# Nanobody mutations against ribonuclease VapC

The target is ribonuclease VapC from Planctomycetota.

Target sequence: MNRLVIDASVLVKLFIEEVGSRSAALTVRKADALFAPDLLWPETGNILWKYCRRGELEAHEADAVLDEMLRMPIEIVEGQRLIRAAVKIATATDRTAYDCLYVAAAIEVDATLVTADERLCHALEGSPFAERVRPIGKK

Starting nanobody, numbered sequentially along the chain: EVQLVESGGGLVQAGGSLGLSCSASGLTVRDYTMGWYRQAPGKQREFVARILYFGTTEYADTVKGRFTISRDNAKNTVYLQMNSLKPEDTAVYYCSSGVDGEVDYWGQGTLVTVSS

Co-folded model of the target and the binder:
């Protein structure tokens, strides 16, 4: 079973063409199940807002993209279930609680986090959490 | 070898409709950004429409509401339905494929002529 946690960086690449969009699409298409912490949505919203602020996306286009994203079969994991583990991981690895909510979700649902954030992946190398995270385009 | 082969071009009266097809080989259309561009005589090639990996579509302002891009993954084919055609839509229409915002391959083109 190919069980993935995705973050906002990956979700946005599925619906707005950026560097890495093909890799993200191929990775997600092969997944048997998709998960994310509830943090996914405010983070996605902020990215879309930045696109609009830069003039790269009109408001109605952002709304249409959100419609597509909300139809994705993503099982949301409640932050209350994750937050204690996320803080422990963050303290152990010196990564933000935001990043570590995604790692905690991967552990909670026995999945792998795929992310466009290579710095997070590198930061977790050598830790007990290294197997729970990989960059898009890797196996 | 990647090949994109357009068909369906021809002569049509203003206000009419025409459907274009692009048959692909050497790539799987589902896995690429597929699109249509057009080039009128003496003009630069311009973007018309594209369809992304999960079916999101984008259109040039000049064709919005009149043209529809679609994809049949089983037939490995991309379509452009053109309605309410105008003489300014007269051009050679090219199928395209690309990755991450870049066009990598072009078809040979099919001529669409819209008469007054």
């Amino acid at each position: 079973m190919n069980r993935l946690v995705i973050d906002a960086s990956v979700l946005v690449k599925l619906f707005i063409e950026e560097v890495g969009s093909r890799s993200a699409a191929l990775t997600v298409r092969k997944a048997d199940a998709l998960f994310a912490p509830d943090l996914l949505w405010p983070e996605t919203g902020n990215i879309l807002w930045k696109y609009c602020r830069r003039g790269e996306l009109e408001a109605h286009e952002a709304d249409a993209v959100l419609d597509e994203m909300l139809r994705m079969p993503i099982e949301i994991v409640e932050g209350q279930r994750l937050i204690r583990a996320a803080v422990k991981i963050a303290t152990a690895t010196d990564r933000t609680a935001y990043d570590c909510l995604y790692v905690a979700a991967a552990i909670e649902v026995d999945a792998t986090l795929v992310t466009a954030d290579e710095r997070l992946c590198h930061a977790l190398e050598g830790s007990p959490f290294a197997e729970r995270v990989r960059p898009i385009g890797k196996k | 070898e990647v090949q994109l082969v357009e068909s369906g071009g021809g002569l049509v009266q203003a206000g009419g409709s025409l459907g274009l097809s692009c048959s692909a080989s050497g790539l799987t259309v589902r896995d690429y950004t597929m699109g249509w561009y057009r080039q009128a005589p003496g003009k630069q090639r311009e973007f018309v429409a594209r369809i992304l990996y999960f079916g999101t579509t984008e259109y040039a302002d000049t064709v919005k509401g009149r043209f529809t891009i679609s994809r049949d993954n089983a037939k490995n084919t991309v379509y452009l339905q053109m309605n309410s055609l105008k003489p300014e839509d007269t051009a050679v229409y090219y199928c395209s494929s690309g990755v991450d915002g870049e066009v990598d391959y072009w078809g040979q083109g099919t001529l669409v002529t819209v008469s007054s």

None of these binders has been made or tested, so every structure and binding effect is a computed prediction.

## Tyr32 to Asp and Thr56 to Lys

What happens when the binder gains charges in CDR1 and CDR2? The pair is predicted to diminish binding sharply. Tyr32 hydrogen-bonds to and rests against target Arg22, while Thr56 grazes target Phe15 and Glu68. Although both new charges look complementary, the variant has no reliable placement, and the starting sequence remains the working design.

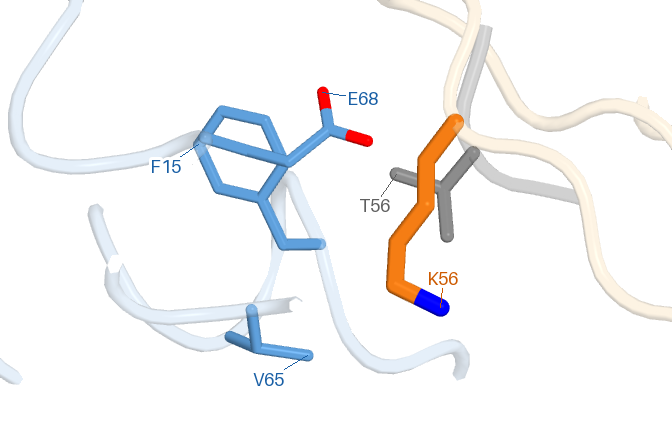
Thr56 to Lys near target Phe15, Val65 and Glu68, with the old side chain gray, the new one orange and target residues blue. Each close-up shows one of several predicted models, with close polar atoms joined by dashes; the text goes by what most predictions agree on, which may be fewer bonds.

## Gly101 to Arg

Can this CDR3 glycine give way to arginine? Predicted binding is greatly diminished. The Gly101 backbone hydrogen-bonds to target Glu17, and the mutant finds no dependable pose despite offering an opposite charge. Bulk or lost flexibility may disturb the loop.

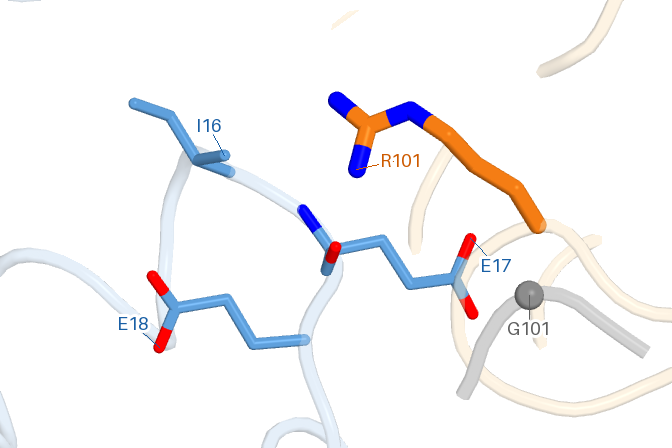
Gly101 to Arg, overlaid on the earlier pose, near target Ile16, Glu17 and Glu18.

## Asp31 to Ile

How does a hydrophobic residue fare here in CDR1? It is predicted to diminish binding severely. Asp31 forms a salt bridge with target Arg29, touches Leu26 and bonds through its backbone to Arg22. Isoleucine cannot pair with arginine's charge, which may explain the uncertain docking.

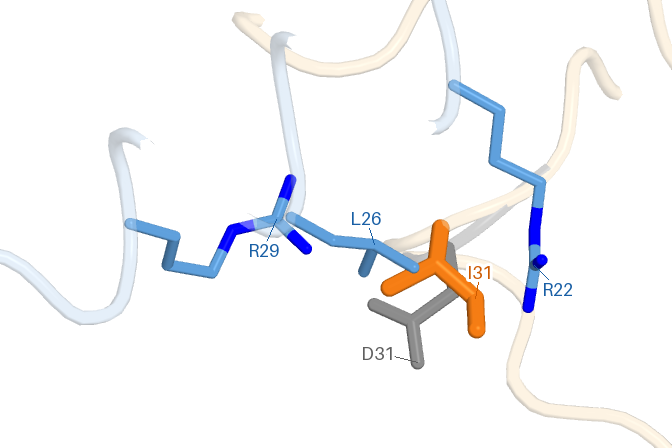
Asp31 to Ile, overlaid on the earlier pose, near target Arg22, Leu26 and Arg29.

## Thr33 to Ala and Phe54 to Leu

What do smaller side chains in CDR1 and CDR2 do? Together they are predicted to boost binding, and this becomes the working design. Position 54 trades contact with target Val28 and Met72 for Leu14 and Arg29, keeping Ala25; leucine may fit this largely hydrophobic, helical patch better. Ala33 gives up threonine's hydrogen bond to target Glu17, and binder Tyr32 loses its bond to Arg22. Neither mutation can be credited alone.

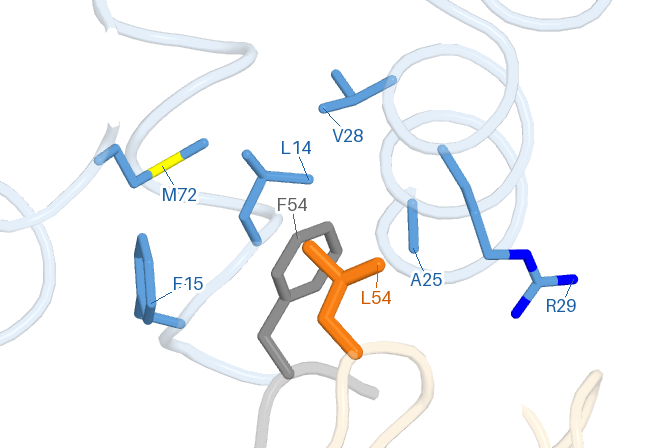
Phe54 to Leu among target Leu14, Phe15, Ala25, Val28, Arg29 and Met72.

## Tyr53 to His and Gly101 to Asn

Can two of the binder's links to target Glu17 change at once? This trial is predicted to diminish binding greatly, leaving the pose unsettled. Tyr53 in CDR2 hydrogen-bonds to Glu17, lies against target Ser21, Arg22 and Ala25, and bonds through its backbone to Arg29. Histidine may be too short to span these, while asparagine may strain CDR3.

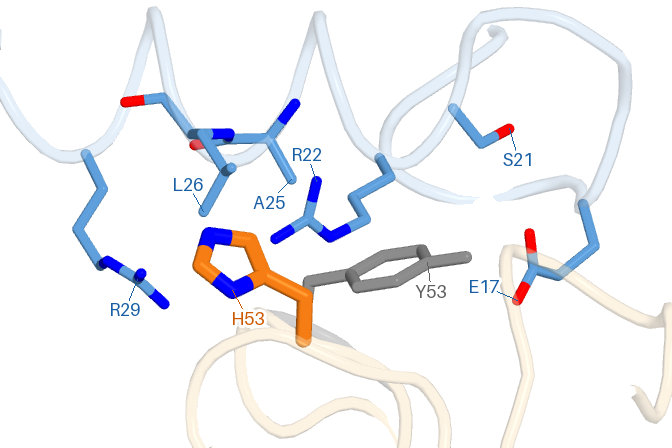
Tyr53 to His, overlaid on the earlier pose, near target Glu17, Ser21, Arg22, Ala25 and Arg29.

## Tyr32 to Asn and Gly101 to Phe

What if CDR1 loses a ring and CDR3 gains one? The exchange is predicted to diminish binding steeply, and no convincing complex emerges. It removes the ring resting on target Arg22 and adds bulk beside Glu17. Either could be responsible.

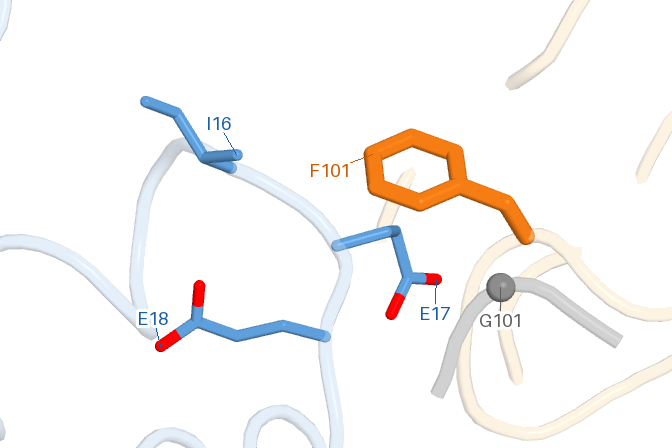
Gly101 to Phe, overlaid on the earlier pose, near target Ile16, Glu17 and Glu18.

## Arg30 to Gly and Tyr53 to Phe

What comes of removing a CDR1 charge and a CDR2 hydroxyl? Predicted binding is sharply diminished. Binder Arg30 lies against target Arg29 and bonds to it through the backbone. Glycine removes their like-charge pairing but also the side-chain contact, and phenylalanine lacks the hydroxyl for bonding to target Glu17. The variant's placement is uncertain.

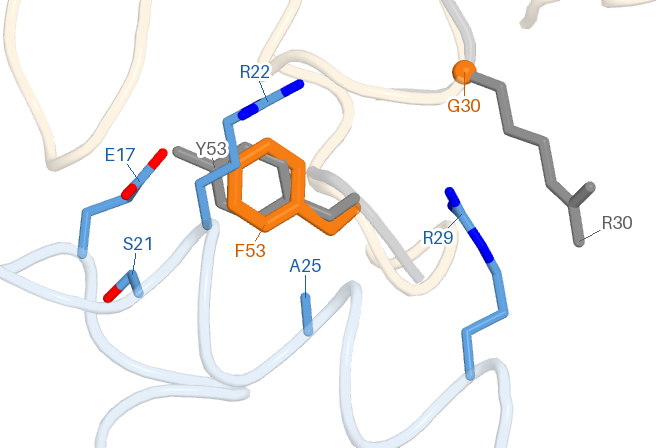
Arg30 to Gly and Tyr53 to Phe, overlaid on the earlier pose, near target Glu17, Arg22, Ala25 and Arg29.

## Arg30 to Asp and Gly101 to Asn

How does an acid facing target Arg29 fare alongside a CDR3 mutation? The two are predicted to diminish binding heavily. Aspartate could attract Arg29, but no trustworthy pose shows this. Replacing Gly101, with its backbone bond to target Glu17, may outweigh any benefit.

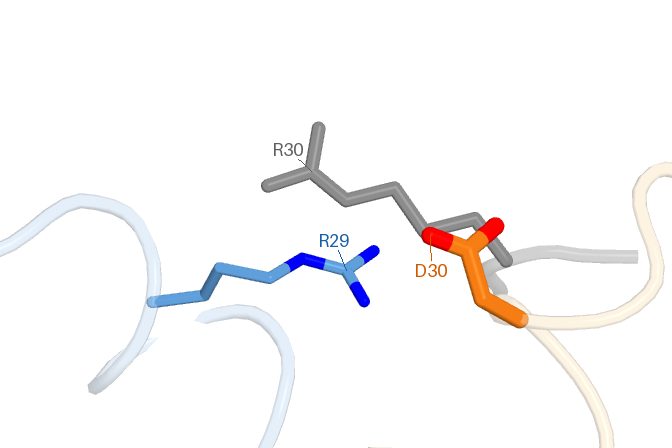
Arg30 to Asp beside target Arg29.

## Tyr53 to Ile and Gly101 to Asp

What about a branched residue in CDR2 and an acid in CDR3? They are predicted to diminish binding by a large margin, with no clear docking. Isoleucine lacks tyrosine's ring and its hydrogen bond to target Glu17, and aspartate may be repelled by target Glu17 and Glu18.

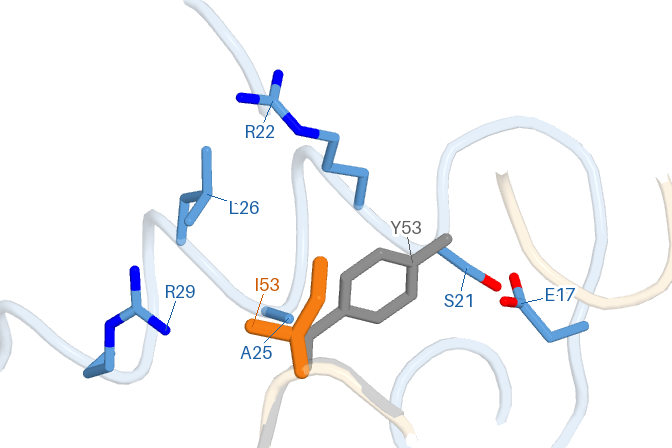
Tyr53 to Ile, overlaid on the earlier pose, near target Glu17, Ser21, Arg22 and Ala25.

## Tyr32 to Phe and Gly101 to Leu

Do nonpolar replacements suit these two binder positions? They are predicted to diminish binding, though less drastically than the other Gly101 variants so far. Phe32 still rests on target Arg22. Leu101 touches target Glu17 and Glu18 but loses glycine's backbone bond, and binder Tyr53 loses its backbone bond to Arg29. A side chain can fit at 101, apparently at the cost of polar contacts.

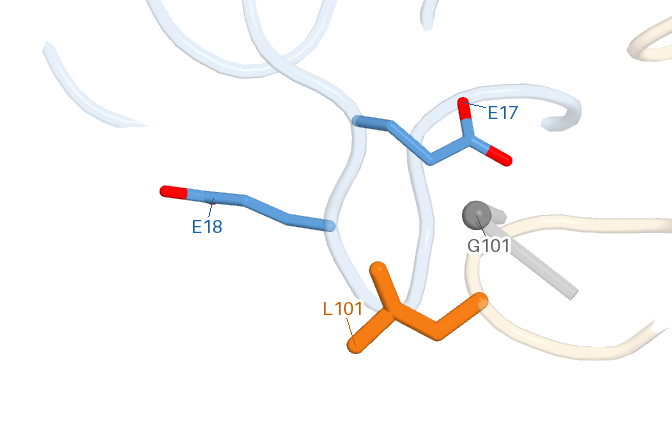
Gly101 to Leu beside target Glu17 and Glu18.

## Ala33 to Arg and Asp100 to Glu

What do longer, charged side chains do around target Glu17? Predicted binding is severely diminished, and the pose becomes unreliable. Ala33 only brushes Glu17, so arginine may crowd it. Asp100 in CDR3 nestles against target Glu18, Val19 and Gly20 and hydrogen-bonds to the backbone of Gly20, Ser21 and Arg22. Glutamate's extra carbon could misalign those bonds.

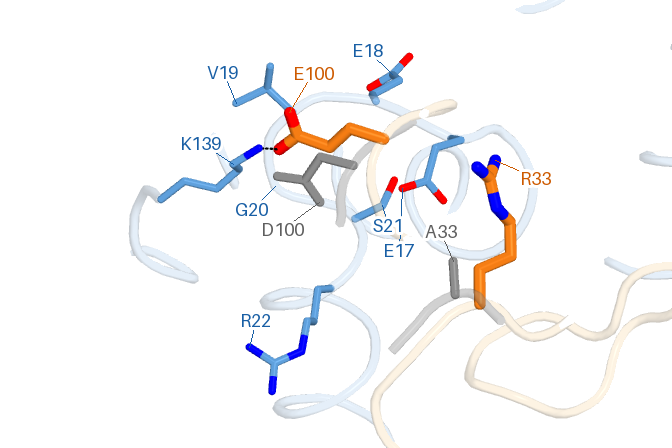
Ala33 to Arg and Asp100 to Glu near the target stretch from Glu17 to Arg22.

## Thr57 to Lys and Asp104 to Leu

Do CDR2 and CDR3 positions outside the interface matter? This pair is predicted to boost binding and joins the working design. Neither position contacts the target consistently, before or after, and binder Tyr32 loses its contact with target Arg22. The contacts do not explain the gain.

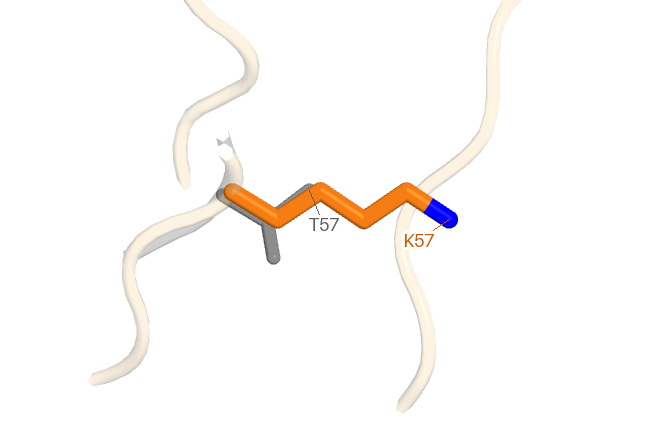
Thr57 to Lys, with no target residue close enough to draw.

## Arg30 to Gly and Tyr53 to Phe, with Lys57 and Leu104 present

Does this pair behave differently in the updated binder? Again it is predicted to diminish binding greatly. The side chain against target Arg29 and the hydroxyl facing Glu17 are both gone, and docking is just as doubtful.

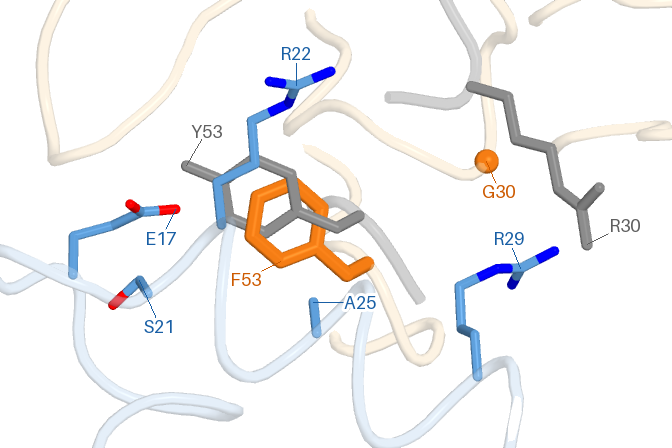
Arg30 to Gly and Tyr53 to Phe near target Glu17, Ser21, Arg22, Ala25 and Arg29.

## Leu52 to Lys and Tyr53 to Asp

Can CDR2 take neighboring opposite charges? They are predicted to diminish binding sharply, with no secure placement. Leu52 rests against target Glu17, which lysine might attract. Aspartate, however, would put a like charge near Glu17 and probably could not cover the target helix as tyrosine does.

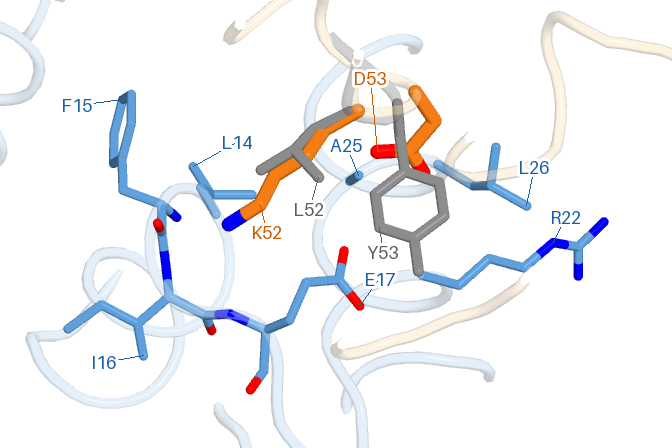
Leu52 to Lys and Tyr53 to Asp, overlaid on the earlier pose, near target Phe15, Glu17, Arg22 and Ala25.

## Asp100 to Tyr and Gly101 to Asn

What follows from changing two adjacent CDR3 residues? Predicted binding is greatly diminished, and no credible pose remains. Both original residues bond through their backbones to target Glu17. Tyrosine removes a like charge near Glu17, but is unlikely to reproduce aspartate's bonds to the target backbone.

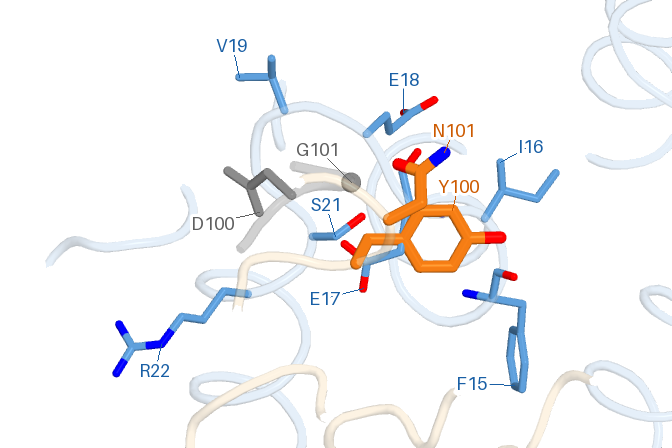
Asp100 to Tyr and Gly101 to Asn, overlaid on the earlier pose, near target Glu17, Glu18, Val19, Ser21 and Arg22.

## Glu58 to Gln

What does swapping an acid for its amide do in CDR2? The mutation is predicted to boost binding and enters the working design. Glu58 only skims target Phe15, whereas Gln58 hydrogen-bonds to its backbone, probably because an amide can donate a hydrogen bond and a carboxylate cannot. Binder Asp100 also no longer has its charge close to target Glu17.

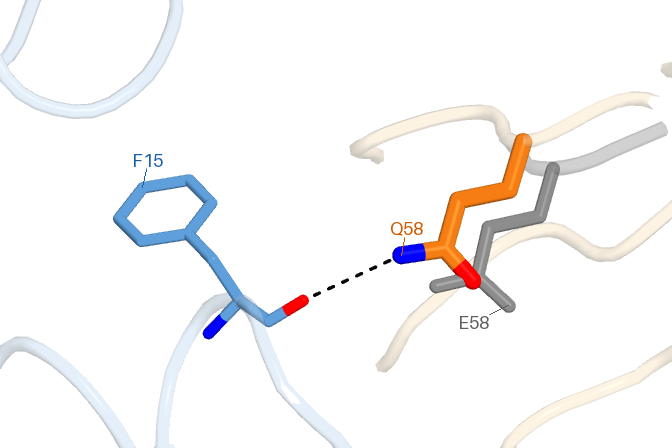
Glu58 to Gln beside target Phe15.

## Arg30 to Glu and Gly98 to Ala

How do a CDR1 charge reversal and a CDR3 methyl group fare? Predicted binding is essentially unchanged, so the working design stays. Glu30 keeps the side-chain contact and backbone bond with target Arg29 and adds a salt bridge. Position 98 has no consistent target contact either way. The bridge may add little, or Ala98 may offset it.

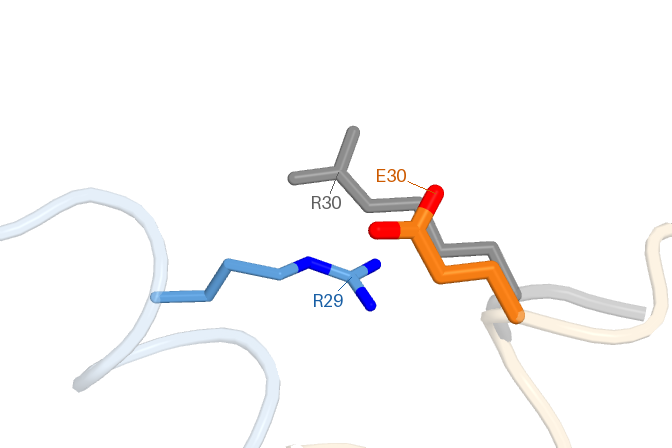
Arg30 to Glu beside target Arg29.

## The resulting design

The best design carries Thr33 to Ala, Phe54 to Leu, Thr57 to Lys, Glu58 to Gln and Asp104 to Leu. Its interface is confidently modelled, and it is predicted to bind far better than the start.

Final sequence: EVQLVESGGGLVQAGGSLGLSCSASGLTVRDYAMGWYRQAPGKQREFVARILYLGTKQYADTVKGRFTISRDNAKNTVYLQMNSLKPEDTAVYYCSSGVDGEVLYWGQGTLVTVSS

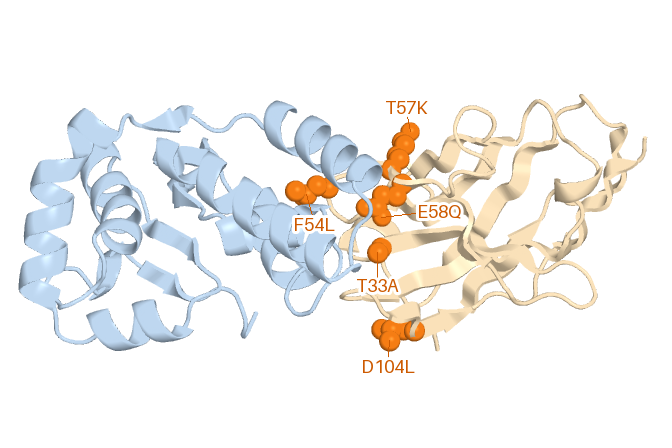
The final complex, with the target pale blue, the binder pale orange and side chains that differ from the start as orange spheres.

## What this target wants

The predictions favor a short acid at binder position 100, bonding to the backbone where the target's loop enters a helix, with glycine at 101 beside target Glu17. They favor tyrosine at 53, reaching from Glu17 across that helix, and aspartate at 31, pairing with target Arg29. Position 30 accepts a long side chain of either charge.

Around this core, binder Leu52 meets target Phe15 and Glu17, Leu54 covers Leu14 and Ala25, and an amide at 58 bonds to the Phe15 backbone. Binder Thr56 touches target Phe15 and Glu68, Val99 touches Arg22, and framework Asp61 hydrogen-bonds to His60. Ala33, Lys57 and Leu104 are favored only as members of pairs.

The predictions argue against a hydrophobic residue at 31, adding a side chain at 101, and replacing Tyr53, Asp100 or the ring at 32, although those last three were changed only alongside other mutations. They also caution against relying on an opposite charge alone when it displaces a well-fitted contact.